Antibody variants against the ribosome assembly protein YhbY

The target is YhbY from Aeromonadales, an RNA-binding protein involved in ribosome assembly. The modelled site combines its N-terminal tail and the start of the adjoining helix with a helix, loop and strand from later in the chain.

Target sequence: MSLNSHQRQFLKAQAHSLKPVVLLGNDGLSESVLKEIDSSIEHHELIKIRVNAGEGRKDQALEAASKVNAELISLVGRVAVLFRQNKDGSRFILPR

Starting antibody Fv: VH: QVQLQESGPGLVKPSETLSLTCTVSGFSITGYRWHWVRQAPGKGLEWLGVINSNGNTEYNTPFTSRLTISVDTSKNQFSLKLSSVTAADTAVYYCARDYNGALDHWGQGTLVTVSS VL: EIVLTQSPDFQSVTPKEKVTITCRASQSVDWYLHWYQQKPDQSPKLLIKHADLSVSGIPSRFSGSGSGTDFTLTINSLEAEDAATYYCQQSYGYPWTFGQGTKLEIK

A model of the two together, with the target as the first chain:
Amino acid sequence: MSLNSHQRQFLKAQAHSLKPVVLLGNDGLSESVLKEIDSSIEHHELIKIRVNAGEGRKDQALEAASKVNAELISLVGRVAVLFRQNKDGSRFILPR
Amino acid sequence: QVQLQESGPGLVKPSETLSLTCTVSGFSITGYRWHWVRQAPGKGLEWLGVINSNGNTEYNTPFTSRLTISVDTSKNQFSLKLSSVTAADTAVYYCARDYNGALDHWGQGTLVTVSS
Amino acid sequence: EIVLTQSPDFQSVTPKEKVTITCRASQSVDWYLHWYQQKPDQSPKLLIKHADLSVSGIPSRFSGSGSGTDFTLTINSLEAEDAATYYCQQSYGYPWTFGQGTKLEIK
């Protein structure tokens, strides 16, 4: 799903108080971690995950989003915000 | 290796429709987003729009009434139609592949001239 | 619409010198900012993605930095083949936009 800048800012604001629901360990984006991310984003649509520290964190956050068909909304430090809107019954009404 | 090639008429008359096709070879069109970007002679790059393999599109604001981007996954192609063209639409047209927001592969570009 | 403003518009530089080109966004684009090189009569080529990430096949003398609104492309030890026009581009939100370009010439 493609987002405009207004929608992206809205989602960043909605995510402010969220806590990470998935923490990546030494194995990074393993099959089991990706299933956990996918399940979490299906239920919540907007989630935080904590990526591994270091220079590879941008690549890891982008890979996580891509593999679960989500948008990467932000990455601050180790905390990535992912969004995937459900087609029916979404919790979010995105601004124009 | 991924290759993109634009094709279509190089000369279009004013008020007619500009039609281009981008053929993707060496890789499947599915799983990526596909863009059209143009460049008027001596000018900068202008983003026109994007399509994903499911046919979902986004168009730059000035073009929303004139631009149609479509995809044919069976031919591994995507296409651009720009209606009601004027001399201001004379440009080199590029197709490009998007991976995570970066346009990492570009076609060679094709010049389209709008002239009587 | 997010406007990207590059500086300078034009620069003439001696080989082996360091070159910096800046891109300023009208609002934060976080790190969704990419750099392209376009040589005369050629298509653009991706140099740097996501502000500071390297791209396979691009010489290491090219690097990027910045986040938010202020970004820099650096060419360390300029070579004659680097004469080109350079563009920044944001993917933070649609419509995507490019900077106006910086033309770099070699003395």

Residues are numbered sequentially along each chain, not by an antibody scheme. Binder residues are marked heavy or light, and all others are the target's. All structures and binding effects here are computed, not measured.

In silico, the affinity of the heavy N100G + light Y92L + light Y94W mutant declines relative to the start. The swaps remove a side chain from CDR-H3 and replace two CDR-L3 tyrosines. Neither design has a reliable placement on the target, so contacts cannot explain the decline. The start remains the current lead.

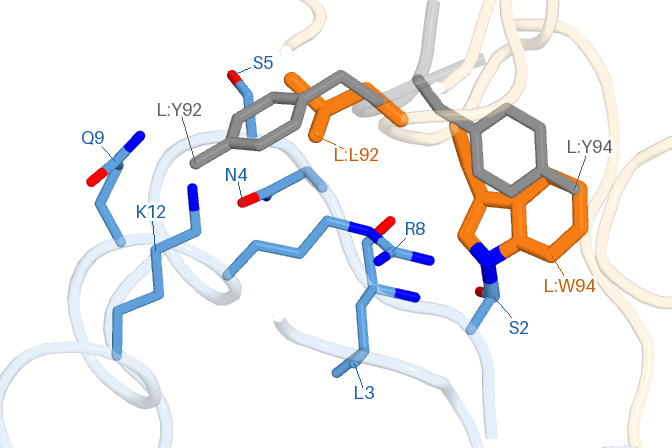
Light Y92L + light Y94W near target Ser2, Leu3, Ser5 and Arg8, with old side chains gray, new ones orange and target residues blue. The close-ups each come from a single predicted structure, whose polar contacts are dashed; the discussion ignores those that don't recur across predictions.

When heavy Y99Q is applied, binding should strengthen. The Fv now takes a defined position, with heavy Gln99 of CDR-H3 just grazing target Ser66. So faint a contact explains little, though a flexible amide may fit beside this helix more easily than a ring. This mutant becomes the current lead.

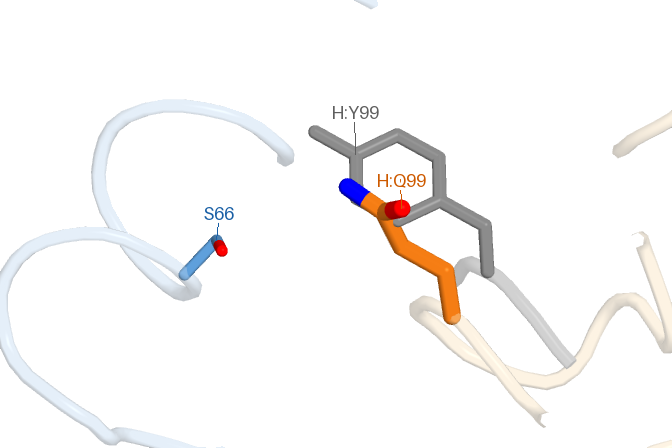
Heavy Y99Q beside target Ser66.

Grafting light D52S onto the current lead is predicted to loosen its grip greatly. Light Asp52 in CDR-L2 forms a salt bridge with target Lys58, whereas the serine mutant has no dependable pose. Losing the negative charge is the likely cause, and the aspartate stays.

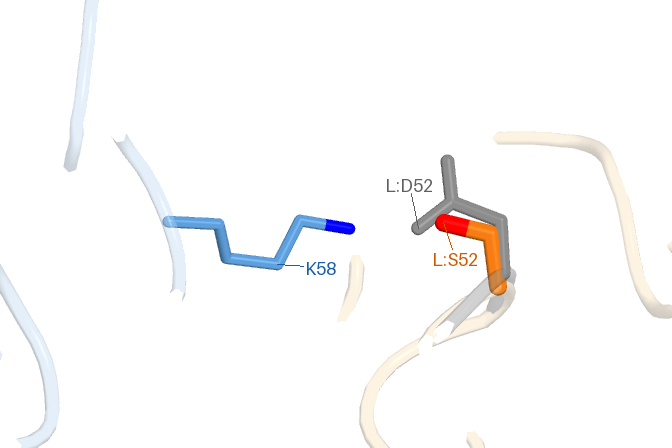
Light D52S beside target Lys58.

Heavy N100P + light Y92E + light G93T sharply weakens modelled binding. In the current lead, heavy Asn100 rests against target Leu62, light Tyr92 lies against Ser5 and Arg8 with a backbone hydrogen bond to the latter, and light Gly93 skims Leu3, Asn4 and Ser5. The mutant cannot be placed with confidence and is dropped, with no single swap to blame.

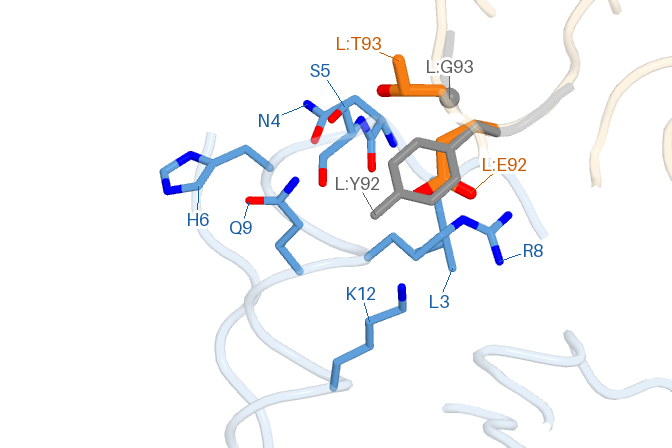
Light Y92E + light G93T, laid onto the earlier design's pose, near target Leu3, Asn4, Ser5 and Arg8.

Predicted affinity for light H50D + light Y92E + light Y94H drops steeply. Besides light Tyr92, this mutant replaces light His50, which meets target Leu62 and hydrogen-bonds to Lys58 through its own backbone, and light Tyr94, which covers Ser2 and pairs backbone to backbone with Leu3. No clear pose remains, perhaps because acids cannot supply the packing of the rings they replace.

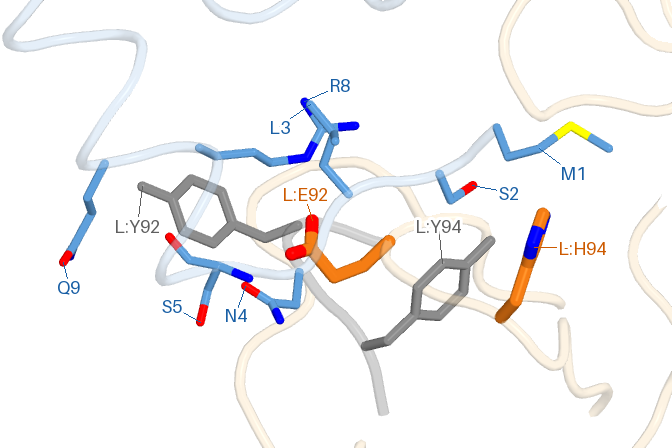
Light Y92E + light Y94H near target Ser2, Leu3, Ser5 and Arg8.

The computed affinity of the heavy N52K mutant falls below that of the current lead. Heavy Asn52 in CDR-H2 has no steady partner on the target, and the lysine mutant has no settled position, so contacts leave the loss unexplained.

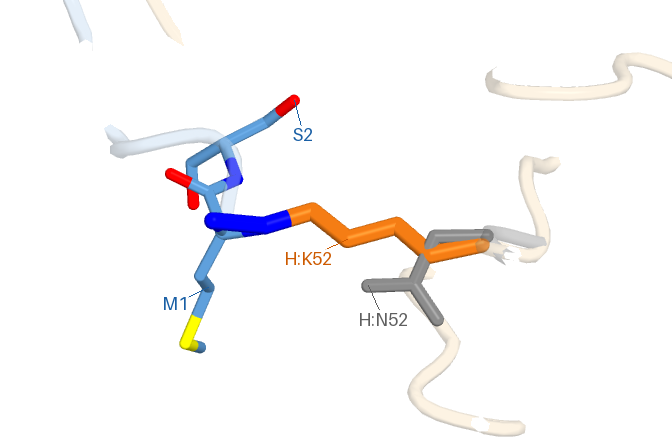
Heavy N52K near target Met1 and Ser2.

With heavy N100P + light Y92V + light Y94A applied, binding should weaken severely. The original residues lie against target Leu62, Ser5, Arg8 and Ser2, and the mutant's placement is uncertain. Proline may distort CDR-H3, while valine and alanine offer far less surface than tyrosine. The current lead stands.

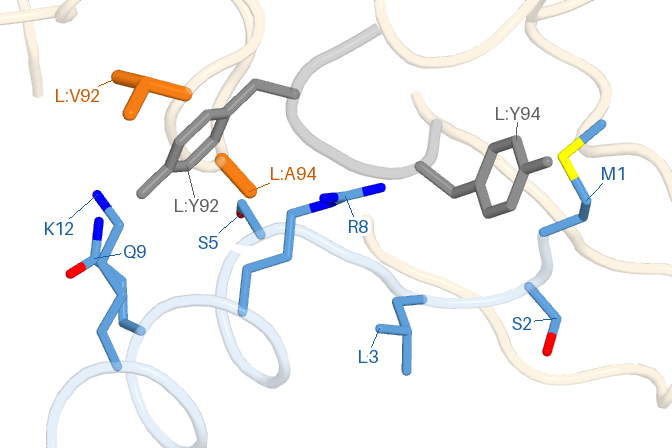
Light Y92V + light Y94A near target Ser2, Leu3, Ser5 and Arg8.

Adding heavy N100V + light H50Y + light Y92H loosens the modelled grip by a wide margin. Two swaps change neighbours of target Leu62, and the third shrinks the ring beside Ser5 and Arg8. No reliable pose results, so keeping rings at both light positions is evidently not enough in this combination.

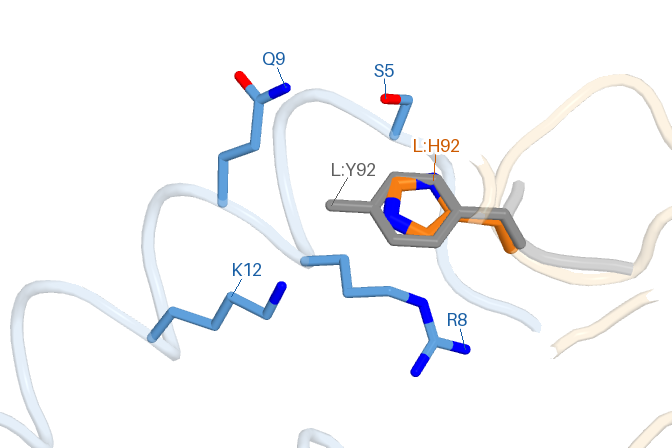
Light Y92H near target Ser5, Arg8, Gln9 and Lys12.

Light Y94W alone greatly weakens predicted binding. Light Tyr94 sits against target Ser2 and shares a backbone hydrogen bond with Leu3, while the tryptophan mutant has no clear placement. The larger indole may prevent the two backbones from approaching closely, and the tyrosine is retained.

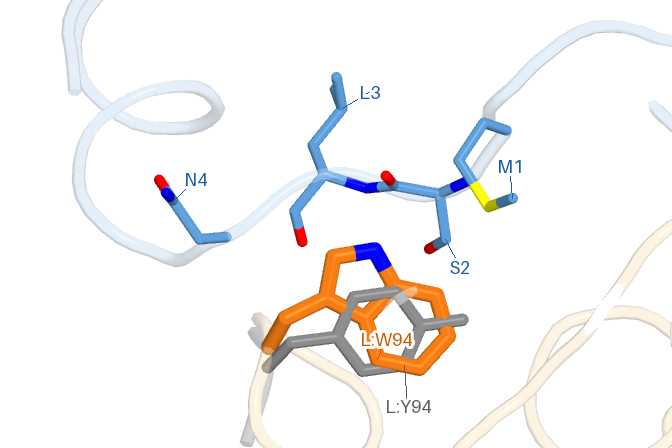
Light Y94W beside target Met1, Ser2, Leu3 and Asn4.

Predicted affinity for light D52E stays about the same. Glutamate forms the same salt bridge with target Lys58 as aspartate, which suggests that charge matters more here than exact length. The current lead keeps its aspartate.

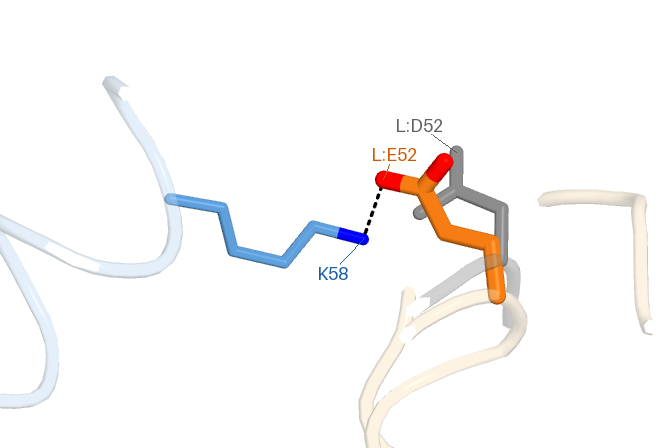
Light D52E beside target Lys58.

In silico, light D30E + light W31F + light Y92E binds far more weakly than the current lead. In CDR-L1, light Asp30 pairs with target Lys12, and light Trp31 spreads across Lys58, Leu62, Leu72 and Leu75. The mutant lacks a dependable pose. Phenylalanine may cover this largely hydrophobic patch less well, but its effect cannot be separated from the other swaps.

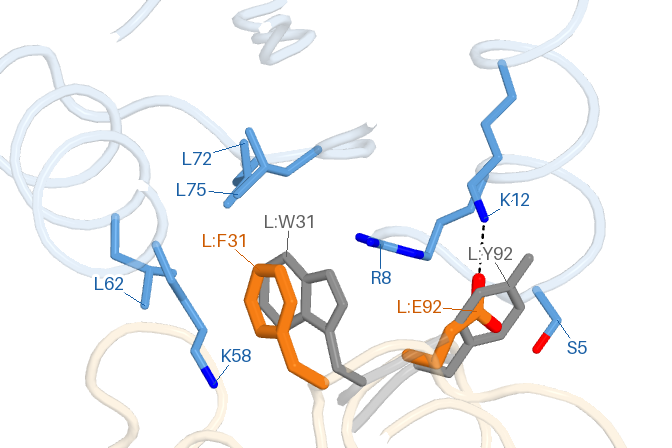
Light W31F + light Y92E with target Ser5, Arg8, Lys58, Leu62, Leu72 and Leu75.

When heavy N100G is applied alone, binding should weaken drastically. Glycine deletes the side chain that rests on target Leu62, and the complex becomes ill defined. Lost packing and a more flexible CDR-H3 could both contribute, and the asparagine stays.

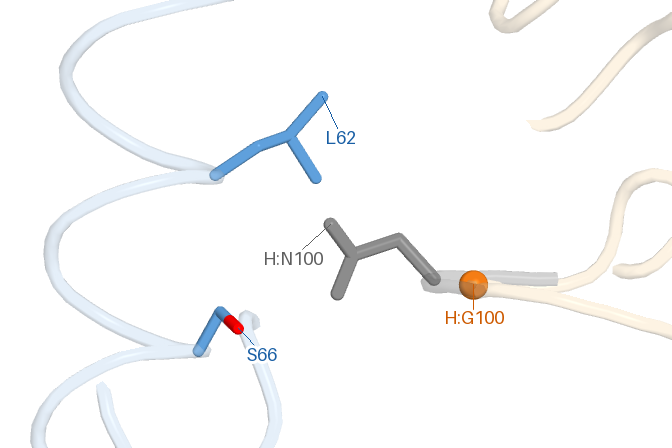
Heavy N100G near target Leu62 and Ser66.

Grafting light D52Y onto the current lead is expected to loosen its grip severely. Tyrosine cannot form the salt bridge with target Lys58, and no reliable placement emerges. Together with the serine and glutamate mutants, this points to a need for an acid.

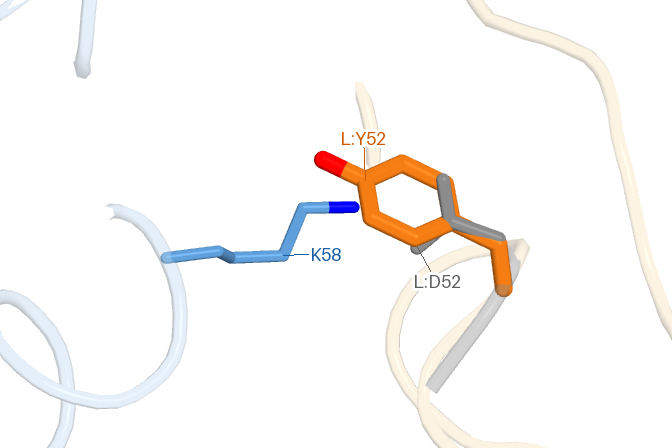
Light D52Y, laid onto the earlier design's pose, beside target Lys58.

Heavy R33D + heavy N52K + light G93D strengthens predicted binding, and all three swaps are carried forward. Heavy Arg33 in CDR-H1 bonds to the backbone of target Met1 and forms a salt bridge with Glu71; its aspartate replacement lies against Met1 and hydrogen-bonds to the Ser2 backbone. Heavy Lys52 brushes Ser2 and Gln7, where asparagine has no steady contact. Light Asp93 turns glycine's glancing contact into packing against Ser5 and hydrogen bonds to its side chain and backbone. An acid plausibly suits this spot because the start of a helix exposes backbone amides.

The pose also shifts. Heavy Gly31 and heavy Tyr32 reach target Asn69, and heavy Asp98 bonds to Ser2, while heavy Glu58 leaves Ser2, heavy Asn100 leaves Leu62 and light Asp30 loses Lys12. No one swap can take the credit, and heavy N52K, unfavorable alone, may be either helpful or merely tolerated here.

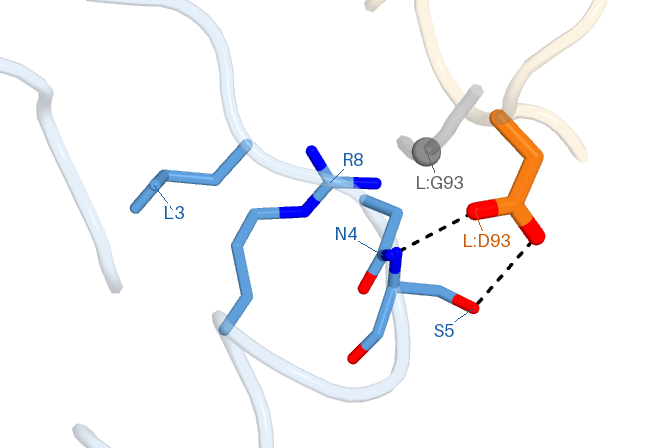
Light G93D near target Leu3, Asn4, Ser5 and Arg8.

Predicted affinity for heavy N100R + light Y92H + light D93T goes down sharply. In the current lead, heavy Asn100 now hydrogen-bonds to target Glu71 and the Ala70 backbone, while light Tyr92 meets Ser5 and Arg8 and light Asp93 holds Ser5. The mutant has no settled pose, possibly because both regions are disturbed at once.

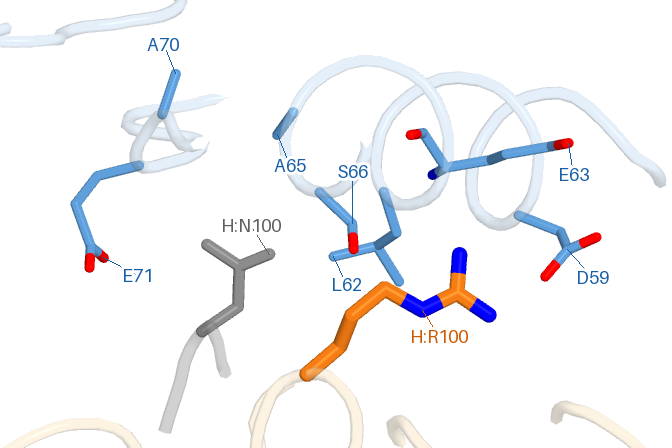
Heavy N100R near target Leu62, Ser66, Ala70 and Glu71.

The computed affinity of light Y92E alone declines relative to the current lead. Glutamate keeps the backbone hydrogen bond to target Arg8 and adds a salt bridge to it, but loses the ring's packing against Ser5 and Arg8. Elsewhere, heavy Asn100 trades its bond to Glu71 for one to the Leu72 backbone, and light Tyr94 meets Asn4. The new charge pair apparently does not repay the lost aromatic surface, and the tyrosine stays.

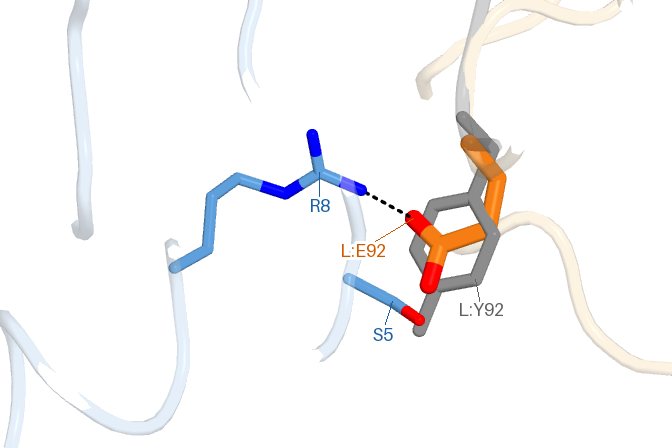
Light Y92E beside target Ser5 and Arg8.

When heavy D33S is applied, binding should strengthen. Serine gives up aspartate's packing on target Met1 and its bond to Ser2, and instead hydrogen-bonds to the Met1 backbone. Heavy Lys52 now lies against Ser2 and bonds to its backbone, heavy Asp98 moves from Ser2 to the Met1 backbone, and the Asn69 contacts disappear. A small, neutral side chain may let the tail settle more closely among these loops. This mutant becomes the current lead.

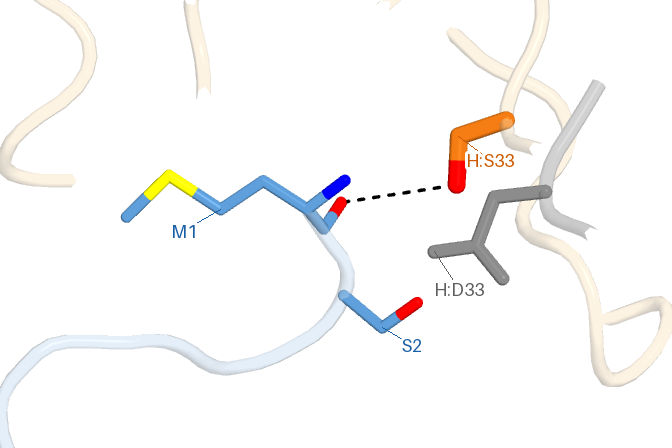
Heavy D33S beside target Met1 and Ser2.

Grafting heavy G101I onto the current lead greatly loosens its modelled grip. Heavy Gly101 in CDR-H3 only grazes target Met1, yet the isoleucine mutant cannot be placed reliably. A branched side chain may crowd the tail or forbid a loop shape open to glycine, and the swap is dropped.

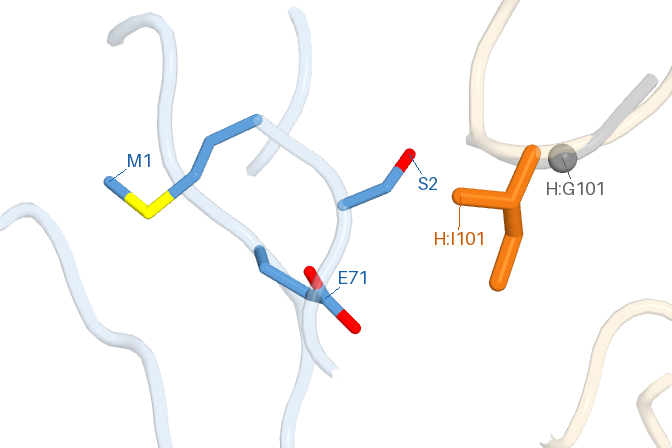
Heavy G101I near target Met1, Ser2 and Glu71.

The best design overall is the start with heavy R33S + heavy N52K + heavy Y99Q + light G93D. It has a confidently modelled interface and is predicted to bind far better than the start.

Final sequence: VH: QVQLQESGPGLVKPSETLSLTCTVSGFSITGYSWHWVRQAPGKGLEWLGVIKSNGNTEYNTPFTSRLTISVDTSKNQFSLKLSSVTAADTAVYYCARDQNGALDHWGQGTLVTVSS VL: EIVLTQSPDFQSVTPKEKVTITCRASQSVDWYLHWYQQKPDQSPKLLIKHADLSVSGIPSRFSGSGSGTDFTLTINSLEAEDAATYYCQQSYDYPWTFGQGTKLEIK

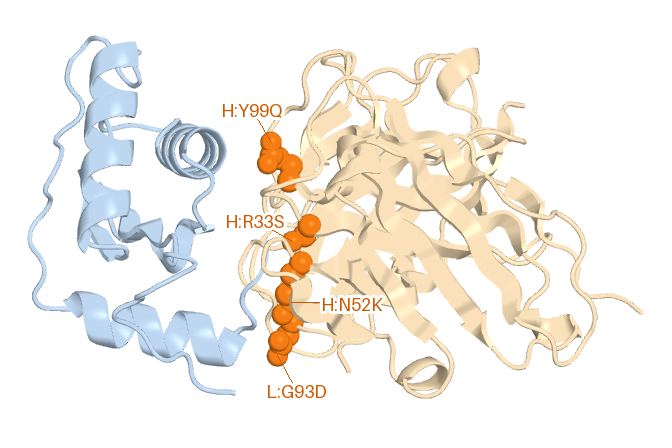
The whole final complex, with the target pale blue, the binder pale orange and side chains that differ from the start as orange spheres.

The predictions favor a binder that holds two regions of YhbY. At the N-terminal tail, heavy Ser33, heavy Asp98 and light Tyr94 hydrogen-bond to the backbone of target Met1, light Tyr32 and light Trp96 lie against that residue, and heavy Lys52 and heavy Ser53 engage Ser2. Serine is preferred to aspartate at heavy 33, and tyrosine to the alternatives tested at light 92 and light 94. Aspartate at light 93 complements target Ser5, although its benefit is seen only in combination.

On the later helix, the models favor an acid at light 52 opposite target Lys58, with light Trp31 and light His50 covering Lys58 and Leu62 and light Leu53 against Lys58 and Asp59. In the final model heavy Gln99 hydrogen-bonds to Ser66, and heavy Asn100 again rests on Leu62 and bonds to its backbone. The swaps to avoid, by these predictions, are those that neutralize light 52, trade the ring at light 92 for an acid, enlarge light 94, remove the side chain at heavy 100 or add bulk at heavy 101.